Side-chain swaps in an antibody Fv against FlgC

The binder covered a mostly helical surface of FlgC, a rod protein of the bacterial flagellar basal body. One part of this surface was hydrophobic, rich in leucine, methionine and valine, while the neighbouring part carried arginines and glutamates.

Target sequence: MDFTSTLGISASGMDAQGQRLRIIAENLANQDTTGSTAGADPYRRKTISFQEAVDAEADDDENAANGVSVKEIGRDESDFQTRYDPSHPAADAKGYVKVSNVNTMVEVMDMREAERSYEANLNTMQITRSMLTRTLDLLK

Starting Fv: VH: QVQLVQSGAEVKKPGASVKVSCKAFGYISRFQEIHWVRQAPGQGLEWVGWILLYNNVTNYAQKFQGRVTMTRDTSISTAYMELSRLRSDDTAVYYCARFRSTTGALDIWGQGTMVTVSS VL: DIQMTQSPSSVSASVGDRVTIACRASESNTRGLNWYQQRPGKAPQLLIYAASTLQSGVPSRFSGSGSGTDFTLTINSLQPEDFATYYCQQDYNLRATFGGGTKLEIK

Backbone model:
């Protein structure tokens, strides 16, 4: 049994989903954030990607169970939509204000999935600790 | 165990506003939502909206857009729903409920708050 | 919004009977559907989530099935405490929708 490797993988998964949750929360908090001057861009949605973490202590590549780490925090390059609001400080010469490219439905769905994944990693850690505790009790 | 405890019954006149509270006892993750659901006498369940506890993001049913405001005060673990410009057809029991991502469902419900709108 | 149609609106049955309640969504639903039980004068309680998973503490005589647009709740060996109204619900478009309810009356 390799409880240490299982705990390490679950911890990296929880950290990854925690970072994902923060990015999603920032996008949601800024979904109505506009520019402050005429024609200025609004908040641009942030993105996050992940990669397999390299475990420097593992020498067995055939059986290596690697965790996860953040590869990149980027920006969504999709176009902004507009709305007509000529009195707005960010309105262009035609009276249109650029609207953030954050889609509330997509972000909330992503947040629900990240929370589910976070709880799955936490449950795995708790089960692993319980198994270790029972094994140690048997050695008394 | 988690419990949601709501404020007491309210009687209001048409045109007034009502603010219902929903206090959480026990652990609620900040990434969870509080939903509001109402039930008129003898009728089914009607979704009003939700608030995300982490950063106060809300989503309202179209029917209530412009009349409902949901807020929360994390310092006292309490969510609020305020409904303005009340009409007699707003008479209902108003429930708060926790949405949990692992179930995808409303797994803990408050006891309900009766709001009566009459002249 | 997604429409949820429940049938029947009411059903009468005896203790020990098997009862089936249907729920149809107006749009395909691949993420499952929830069922709630509401006893008279009480708040609703979660019964089944993700179409077929029993909430903790729910008796095994309850079961759920279905996918896409068509879902069912089944109660095997009906008990007196099962006298209640049952609601289906979806929340996959972030705008929760409930069925009209099915009132279960015991003969």
């Amino acid at each position: 049994m390799d409880f240490t490797s299982t705990l390490g993988i679950s911890a990296s998964g929880m950290d990854a989903q925690g970072q994902r949750l923060r990015i999603i929360a920032e996008n949601l908090a800024n979904q109505d954030t506009t520019g402050s001057t005429a024609g200025a861009d609004p908040y641009r949605r942030k993105t996050i990607s992940f990669q397999e973490a390299v475990d420097a202590e593992a020498d067995d590549d055939e059986n290596a169970a690697n965790g996860v780490s953040v590869k990149e925090i980027g920006r969504d390059e999709s176009d902004f939509q507009t709305r007509y609001d000529p009195s707005h400080p960010a309105a262009d010469a035609k009276g249109y204000v650029k609207v953030s490219n954050v889609n509330t439905m997509v972000e909330v769905m992503d947040m629900r999935e990240a929370e589910r994944s976070y709880e799955a990693n936490l449950n795995t850690m708790q089960i692993t600790r319980s198994m270790l505790t029972r094994t140690l009790d048997l050695l008394k | 165990q988690v419990q949601l405890v709501q404020s007491g019954a309210e009687v209001k006149k048409p045109g007034a506003s009502v603010k219902v509270s929903c206090k959480a006892f026990g652990y609620i993750s900040r990434f969870q939502e509080i939903h509001w659901v109402r039930q008129a006498p003898g009728q089914g369940l009607e979704w009003v909206g939700w608030i995300l506890l982490y950063n106060n993001v809300t989503n309202y049913a179209q029917k209530f857009q412009g009349r409902v405001t949901m807020t929360r005060d994390t310092s006292i673990s309490t969510a609020y729903m305020e409904l303005s410009r009340l009409r007699s057809d707003d008479t209902a029991v108003y429930y708060c409920a926790r949405f949990r991502s692992t179930t995808g469902a409303l797994d803990i419900w408050g006891q309900g708050t009766m709001v009566t709108v009459s002249s | 919004d997604i429409q949820m149609t429940q049938s029947p609106s009411s059903v009468s049955a005896s203790v020990g009977d098997r009862v089936t309640i249907a729920c149809r969504a107006s749009e395909s639903n691949t993420r499952g559907l929830n069922w709630y039980q509401q006893r008279p004068g009480k708040a609703p309680q979660l019964l089944i989530y993700a179409a077929s998973t029993l909430q903790s503490g729910v008796p095994s005589r309850f079961s759920g099935s279905g996918s896409g647009t068509d879902f069912t709740l089944t109660i095997n060996s009906l008990q007196p405490e099962d006298f209640a109204t049952y609601y289906c619900q979806q929340d996959y478009n972030l705008r929760a929708t409930f069925g009209g309810g099915t009132k279960l009356e015991i003969k």

The structures and the effects on binding all came from computational prediction, and none was measured. Binder residues carry H: for the heavy chain or L: for the light chain, and residues without a prefix belong to FlgC. Numbering runs sequentially along each chain and follows no antibody scheme. Each candidate made one swap in the best design so far and was compared with it.

1. The swap of L:aspartate 91 to arginine changed a CDR-L3 residue that formed a salt bridge with Arg112. The predicted verdict on binding was strongly unfavorable, and the starting design was kept. The candidate could not be placed reliably on the target, so its contacts were unknown. Reversing the charge probably turned an attraction to Arg112 into a repulsion.

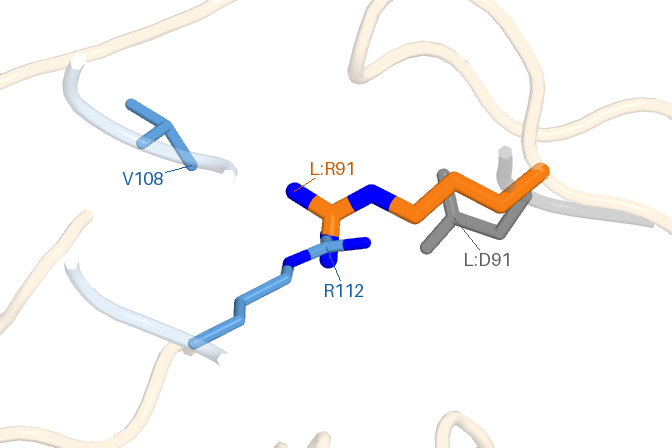
L:aspartate 91 to arginine, overlaid on the earlier pose near Val108 and Arg112, with the old side chain gray, the new one orange and target residues blue. The close-ups each come from a single predicted structure, whose polar contacts are dashed; the description keeps to bonds found in a majority of the models.

2. In CDR-H3, H:threonine 102 to tryptophan replaced a residue that lay against Arg116 and Glu119, hydrogen bonding to Glu119 and, through its own backbone, to Arg116. The swap raised the predicted affinity and was carried forward. The indole rested on Glu119 and Ala120, and the threonine's hydrogen bonds disappeared, as did one from the H:Ser101 backbone to Arg116. Elsewhere, H:Val57 moved from Leu28 to Thr104, and L:Arg31 came near the similarly charged Arg116. A broad ring covering the helix at the small Ala120 apparently outweighed these costs.

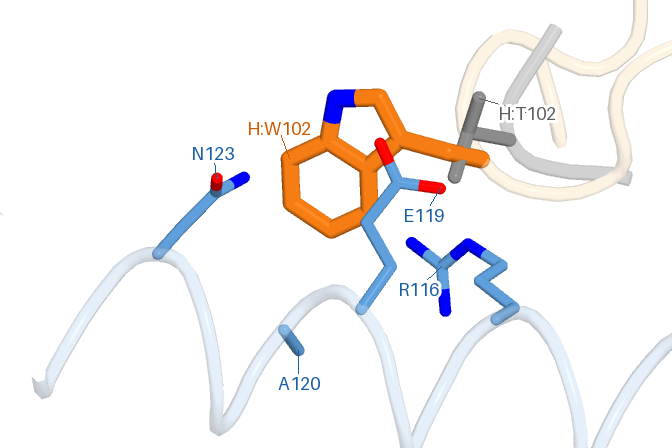
H:threonine 102 to tryptophan, with Arg116, Glu119, Ala120 and Asn123.

3. H:tryptophan 102 to tyrosine exchanged the ring lying on Glu119 and Ala120 for another aromatic group. In terms of computed binding, this was an improvement, and the candidate became the best design so far. Tyrosine preserved the packing and added a hydrogen bond to Asn123. A phenol can cover a surface while offering a polar tip, so the gain may have come from the new bond, a better fit of the smaller ring, or both.

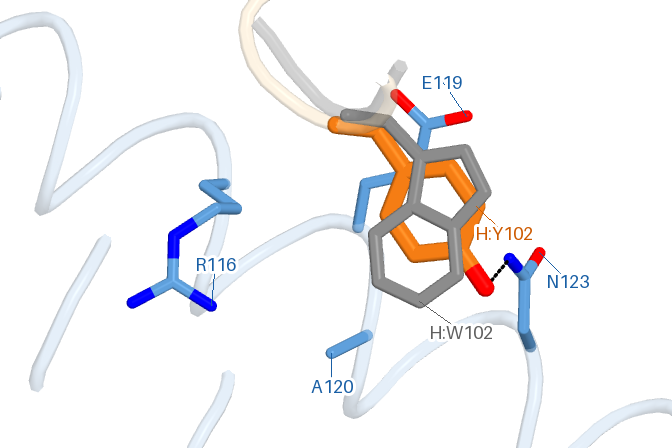
H:tryptophan 102 to tyrosine, beside Arg116, Glu119, Ala120 and Asn123.

4. H:tyrosine 102 to arginine put a positive charge where the ring had covered Glu119 and Ala120 and bonded to Asn123. This left the Fv a much weaker binder in the prediction, so tyrosine stayed. Arginine touched only Glu119, and the whole binder shifted, separating H:Trp50 and H:Asn59 from Met105 and H:Val57 from Thr104. Although Glu119 offered an opposite charge, no salt bridge formed with the new residue. The flexible chain was probably a poor substitute for a ring, and nearby Arg116 may have repelled it.

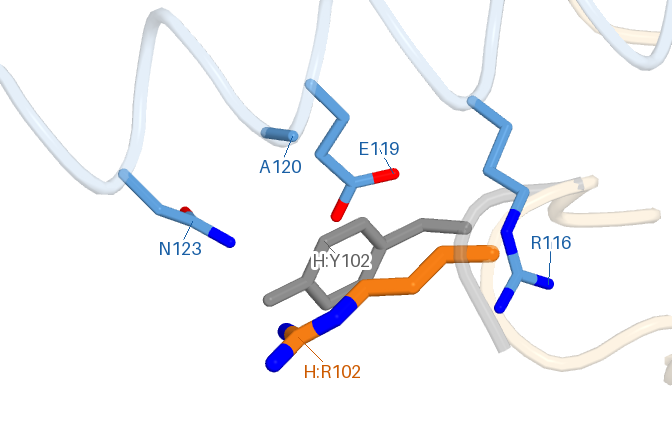
H:tyrosine 102 to arginine, shown with Arg116, Glu119, Ala120 and Asn123.

5. H:phenylalanine 99 to tyrosine added a hydroxyl to a CDR-H3 ring that leaned on Arg112. The swap was expected to leave binding about as it was, and it was not adopted. Tyrosine kept the packing and hydrogen bonded to Arg112, while H:Ser101 gained a bond to that arginine's backbone. However, the backbone of L:Asp91 lost its own bond to Arg112. The polar gains and losses around the arginine may have roughly cancelled.

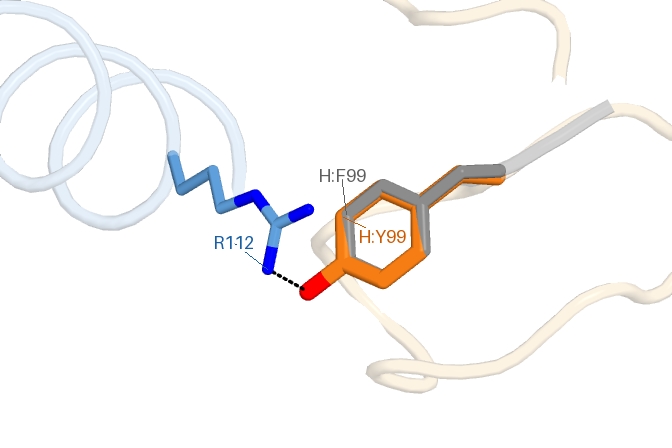
H:phenylalanine 99 to tyrosine, next to Arg112.

6. H:serine 101 to threonine added a methyl group to a CDR-H3 residue nestled against Arg112, Glu115 and Arg116. Carrying this swap, the binder was predicted to attach less firmly, and serine was retained. Threonine touched the same residues, and H:Ser29 gained a hydrogen bond to Glu115, so the contacts did not explain the decline. One possibility was that a branched side chain fitted less easily so close to the helix.

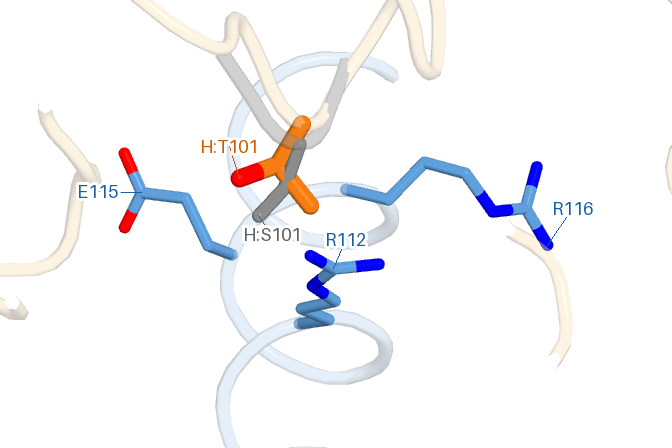
H:serine 101 to threonine, among Arg112, Glu115 and Arg116.

7. In CDR-H2, H:leucine 52 to valine shortened a side chain that rested on Met111. The computed verdict on binding was neutral, and leucine remained. Valine only grazed Met111, while H:Ser29 picked up a hydrogen bond to Glu115. Either close packing at this position contributed little, or the bond elsewhere made up for it.

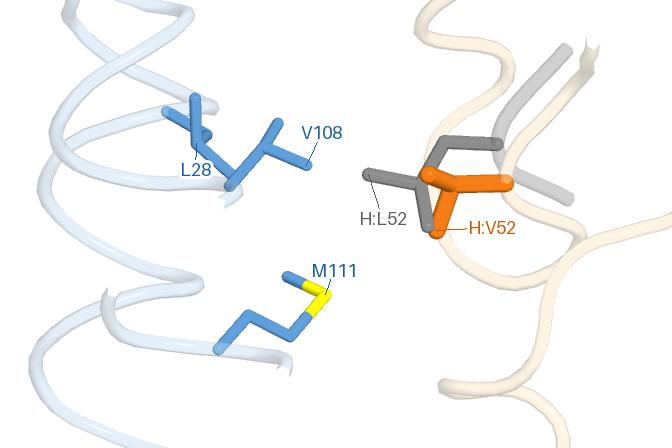
H:leucine 52 to valine, with Leu28, Val108 and Met111.

8. L:leucine 94 to proline altered a CDR-L3 residue that sat among Met105, Val108, Met109 and Arg112. The swap sharply lowered the predicted affinity and was set aside. Proline reached only Met109. Its ring folds back onto the backbone, so it probably could not fill the hydrophobic patch as leucine had, and it may also have constrained the loop.

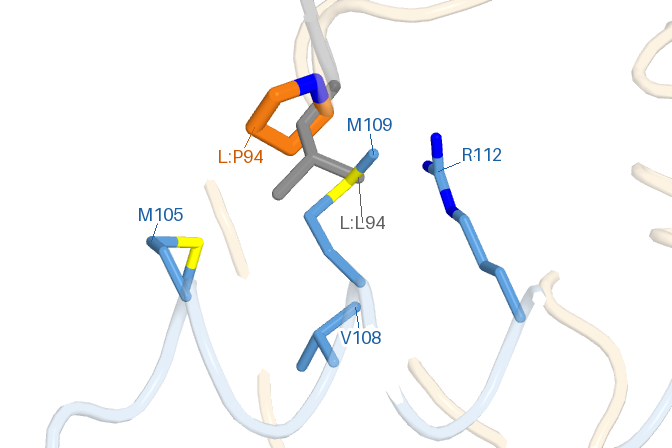
L:leucine 94 to proline, facing Met105, Val108, Met109 and Arg112.

9. H:tyrosine 102 to asparagine placed a small amide where the ring had met Glu119, Ala120 and Asn123. For modelled binding, this was a step backward from the best design so far, which kept its tyrosine. Asparagine merely brushed Arg116 and Glu119, although H:Ser101 gained a hydrogen bond to the Arg112 backbone. The ability to hydrogen bond seemed insufficient here without the reach and flat surface of a ring.

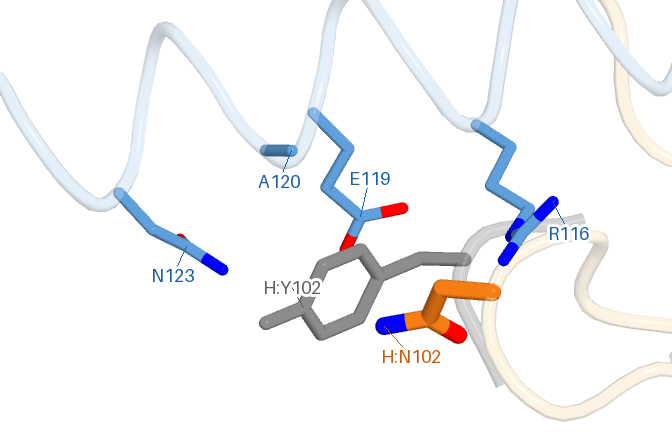
H:tyrosine 102 to asparagine, near Arg116, Glu119, Ala120 and Asn123.

10. H:tryptophan 50 to isoleucine replaced a CDR-H2 ring that covered Met105 and Val108. The result was a weaker predicted binder, and tryptophan was kept. Isoleucine made only a glancing contact with Arg112. H:Asn59 left Met105, and Arg112 lost both its packing with L:Leu94 and its bond to the L:Asp91 backbone. New contacts of H:Phe31 with Ala25, H:Leu52 with Val108 and H:Ser101 with Glu115 did not compensate. The indole's bulk probably served both to reach the hydrophobic patch and to support neighbouring side chains.

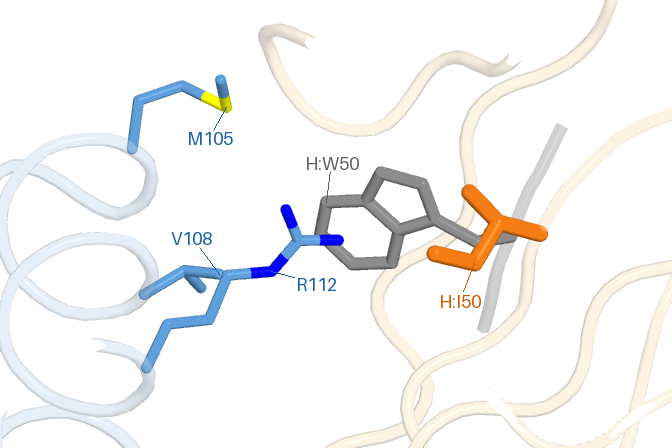
H:tryptophan 50 to isoleucine, with Met105, Val108 and Arg112.

11. Also in CDR-H2, H:asparagine 55 to glutamine lengthened a residue that lightly touched Leu28 and Ala29. The swap was expected to improve binding, and this candidate became the best design so far. Glutamine settled against Leu28, while H:Tyr54 lost its contact with Ala25. The extra methylene likely supplied the reach to pack against the leucine while keeping a polar end.

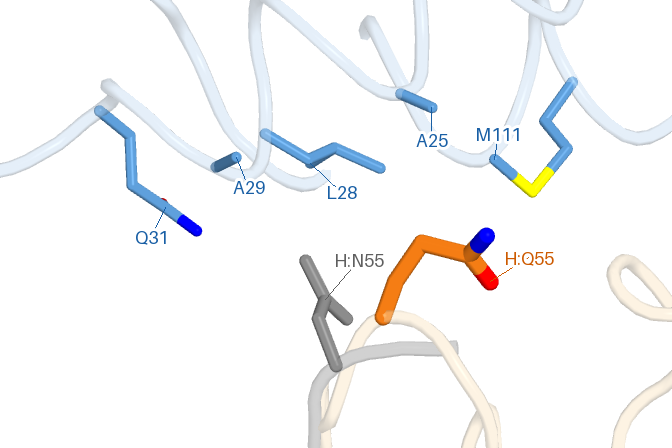
H:asparagine 55 to glutamine, alongside Ala25, Leu28, Ala29, Gln31 and Met111.

12. In CDR-H1, H:glutamate 33 to threonine changed another salt-bridge partner of Arg112. With this swap, the binder was predicted to hold the target far less firmly, so glutamate stayed. No dependable arrangement of the complex emerged from which to read contacts. Threonine is shorter and uncharged, and the likeliest cause was the loss of charge pairing with Arg112, for which L:Asp91 alone seemed not to suffice.

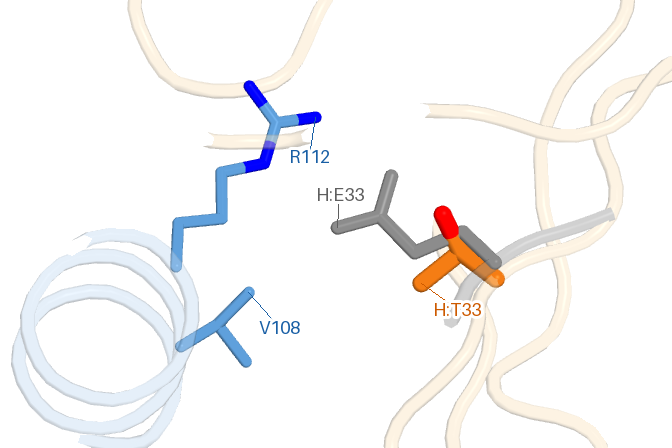
H:glutamate 33 to threonine, overlaid on the earlier pose near Val108 and Arg112.

13. H:arginine 100 to serine changed a CDR-H3 residue that formed a salt bridge with Glu119. The verdict on predicted binding was neutral, and the swap was not carried forward. Serine had no consistent contact with the target, H:Tyr102 lost its hydrogen bond to Asn123, and H:Ser101 gained one to Glu115. Both the salt bridge and the Asn123 bond therefore appeared dispensable, or at least replaceable. Such polar pairs can be worth little overall, because their partners must give up water to form them.

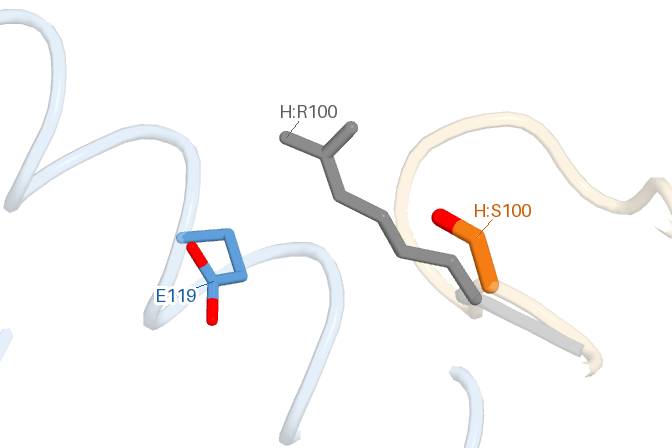
H:arginine 100 to serine, opposite Glu119.

14. H:histidine 35 to tyrosine enlarged a CDR-H1 residue that only just reached Arg112. The computed affinity stayed about the same, and histidine was retained. Tyrosine made a hydrogen bond to Arg112. As with H:Tyr99, a further polar partner probably offered little to an arginine already paired with acidic side chains.

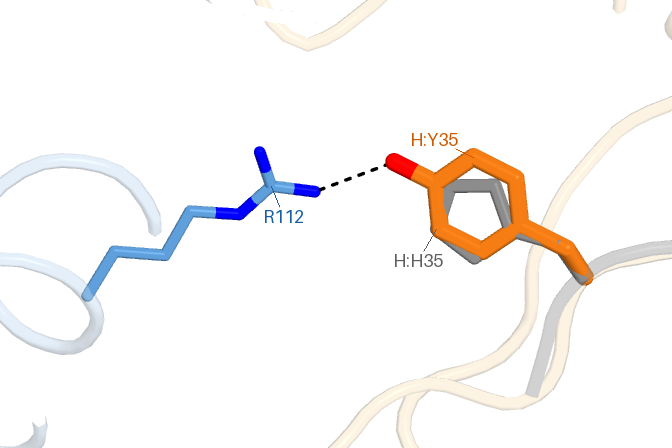
H:histidine 35 to tyrosine, beside Arg112.

15. L:leucine 94 to glutamine introduced an amide where the CDR-L3 leucine lay against Met105, Val108, Met109 and Arg112. In terms of predicted binding, this was a large step backward, and leucine stayed. The candidate's position on the target was too uncertain to assign contacts. Glutamine is roughly leucine's size, so its polarity was the probable difficulty. Together with the proline result, this suggested that the site needed both reach and hydrophobic character.

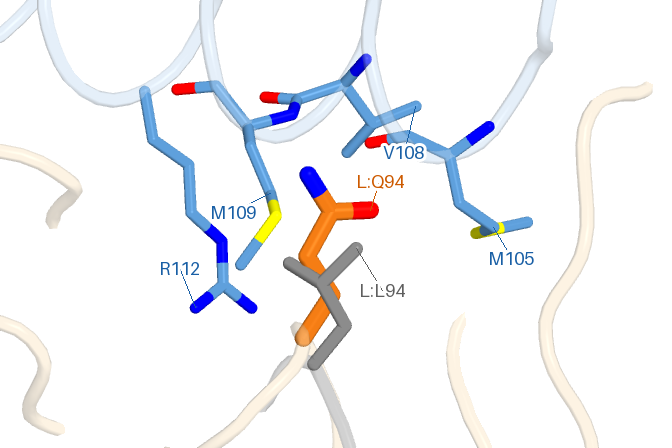
L:leucine 94 to glutamine, overlaid on the earlier pose with Met105, Val108, Met109 and Arg112.

The best design overall was candidate 11, which differed from the start by H:threonine 102 to tyrosine and H:asparagine 55 to glutamine. It was predicted to bind far better than the starting design, and its interface was modelled with confidence.

Final Fv: VH: QVQLVQSGAEVKKPGASVKVSCKAFGYISRFQEIHWVRQAPGQGLEWVGWILLYQNVTNYAQKFQGRVTMTRDTSISTAYMELSRLRSDDTAVYYCARFRSYTGALDIWGQGTMVTVSS VL: DIQMTQSPSSVSASVGDRVTIACRASESNTRGLNWYQQRPGKAPQLLIYAASTLQSGVPSRFSGSGSGTDFTLTINSLQPEDFATYYCQQDYNLRATFGGGTKLEIK

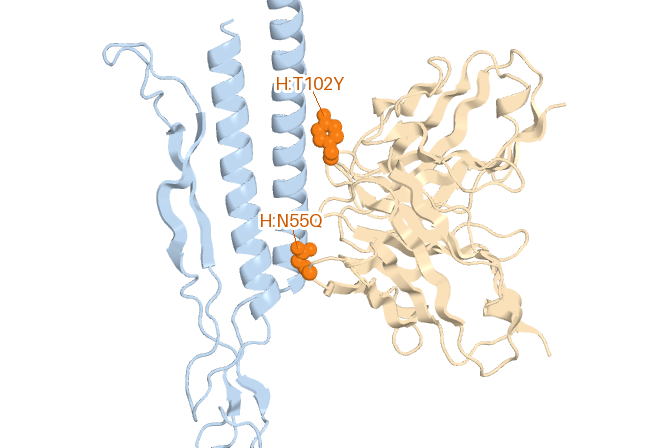
The final complex, with FlgC pale blue, the binder pale orange and the side chains that differ from the start as orange spheres.

Against this face of FlgC, the predictions favored acidic side chains at H:33 and L:91 to pair with Arg112, and substantial hydrophobic ones, L:Leu94 and H:Trp50, over the patch around Met105 and Val108. They also favored an aromatic ring at H:102 across Glu119 and Ala120, with tyrosine the best of those tried, a glutamine at H:55 long enough to reach Leu28, and a small serine at H:101. Valine at H:52 and serine at H:100 were tolerated, while extra hydrogen bonds to Arg112 from H:35 or H:99 brought no clear gain. The swaps to avoid, by these predictions, were those that removed or reversed a negative charge beside Arg112, put proline or a polar group at L:94, gave up the ring at H:50 or H:102, or added a branch at H:101.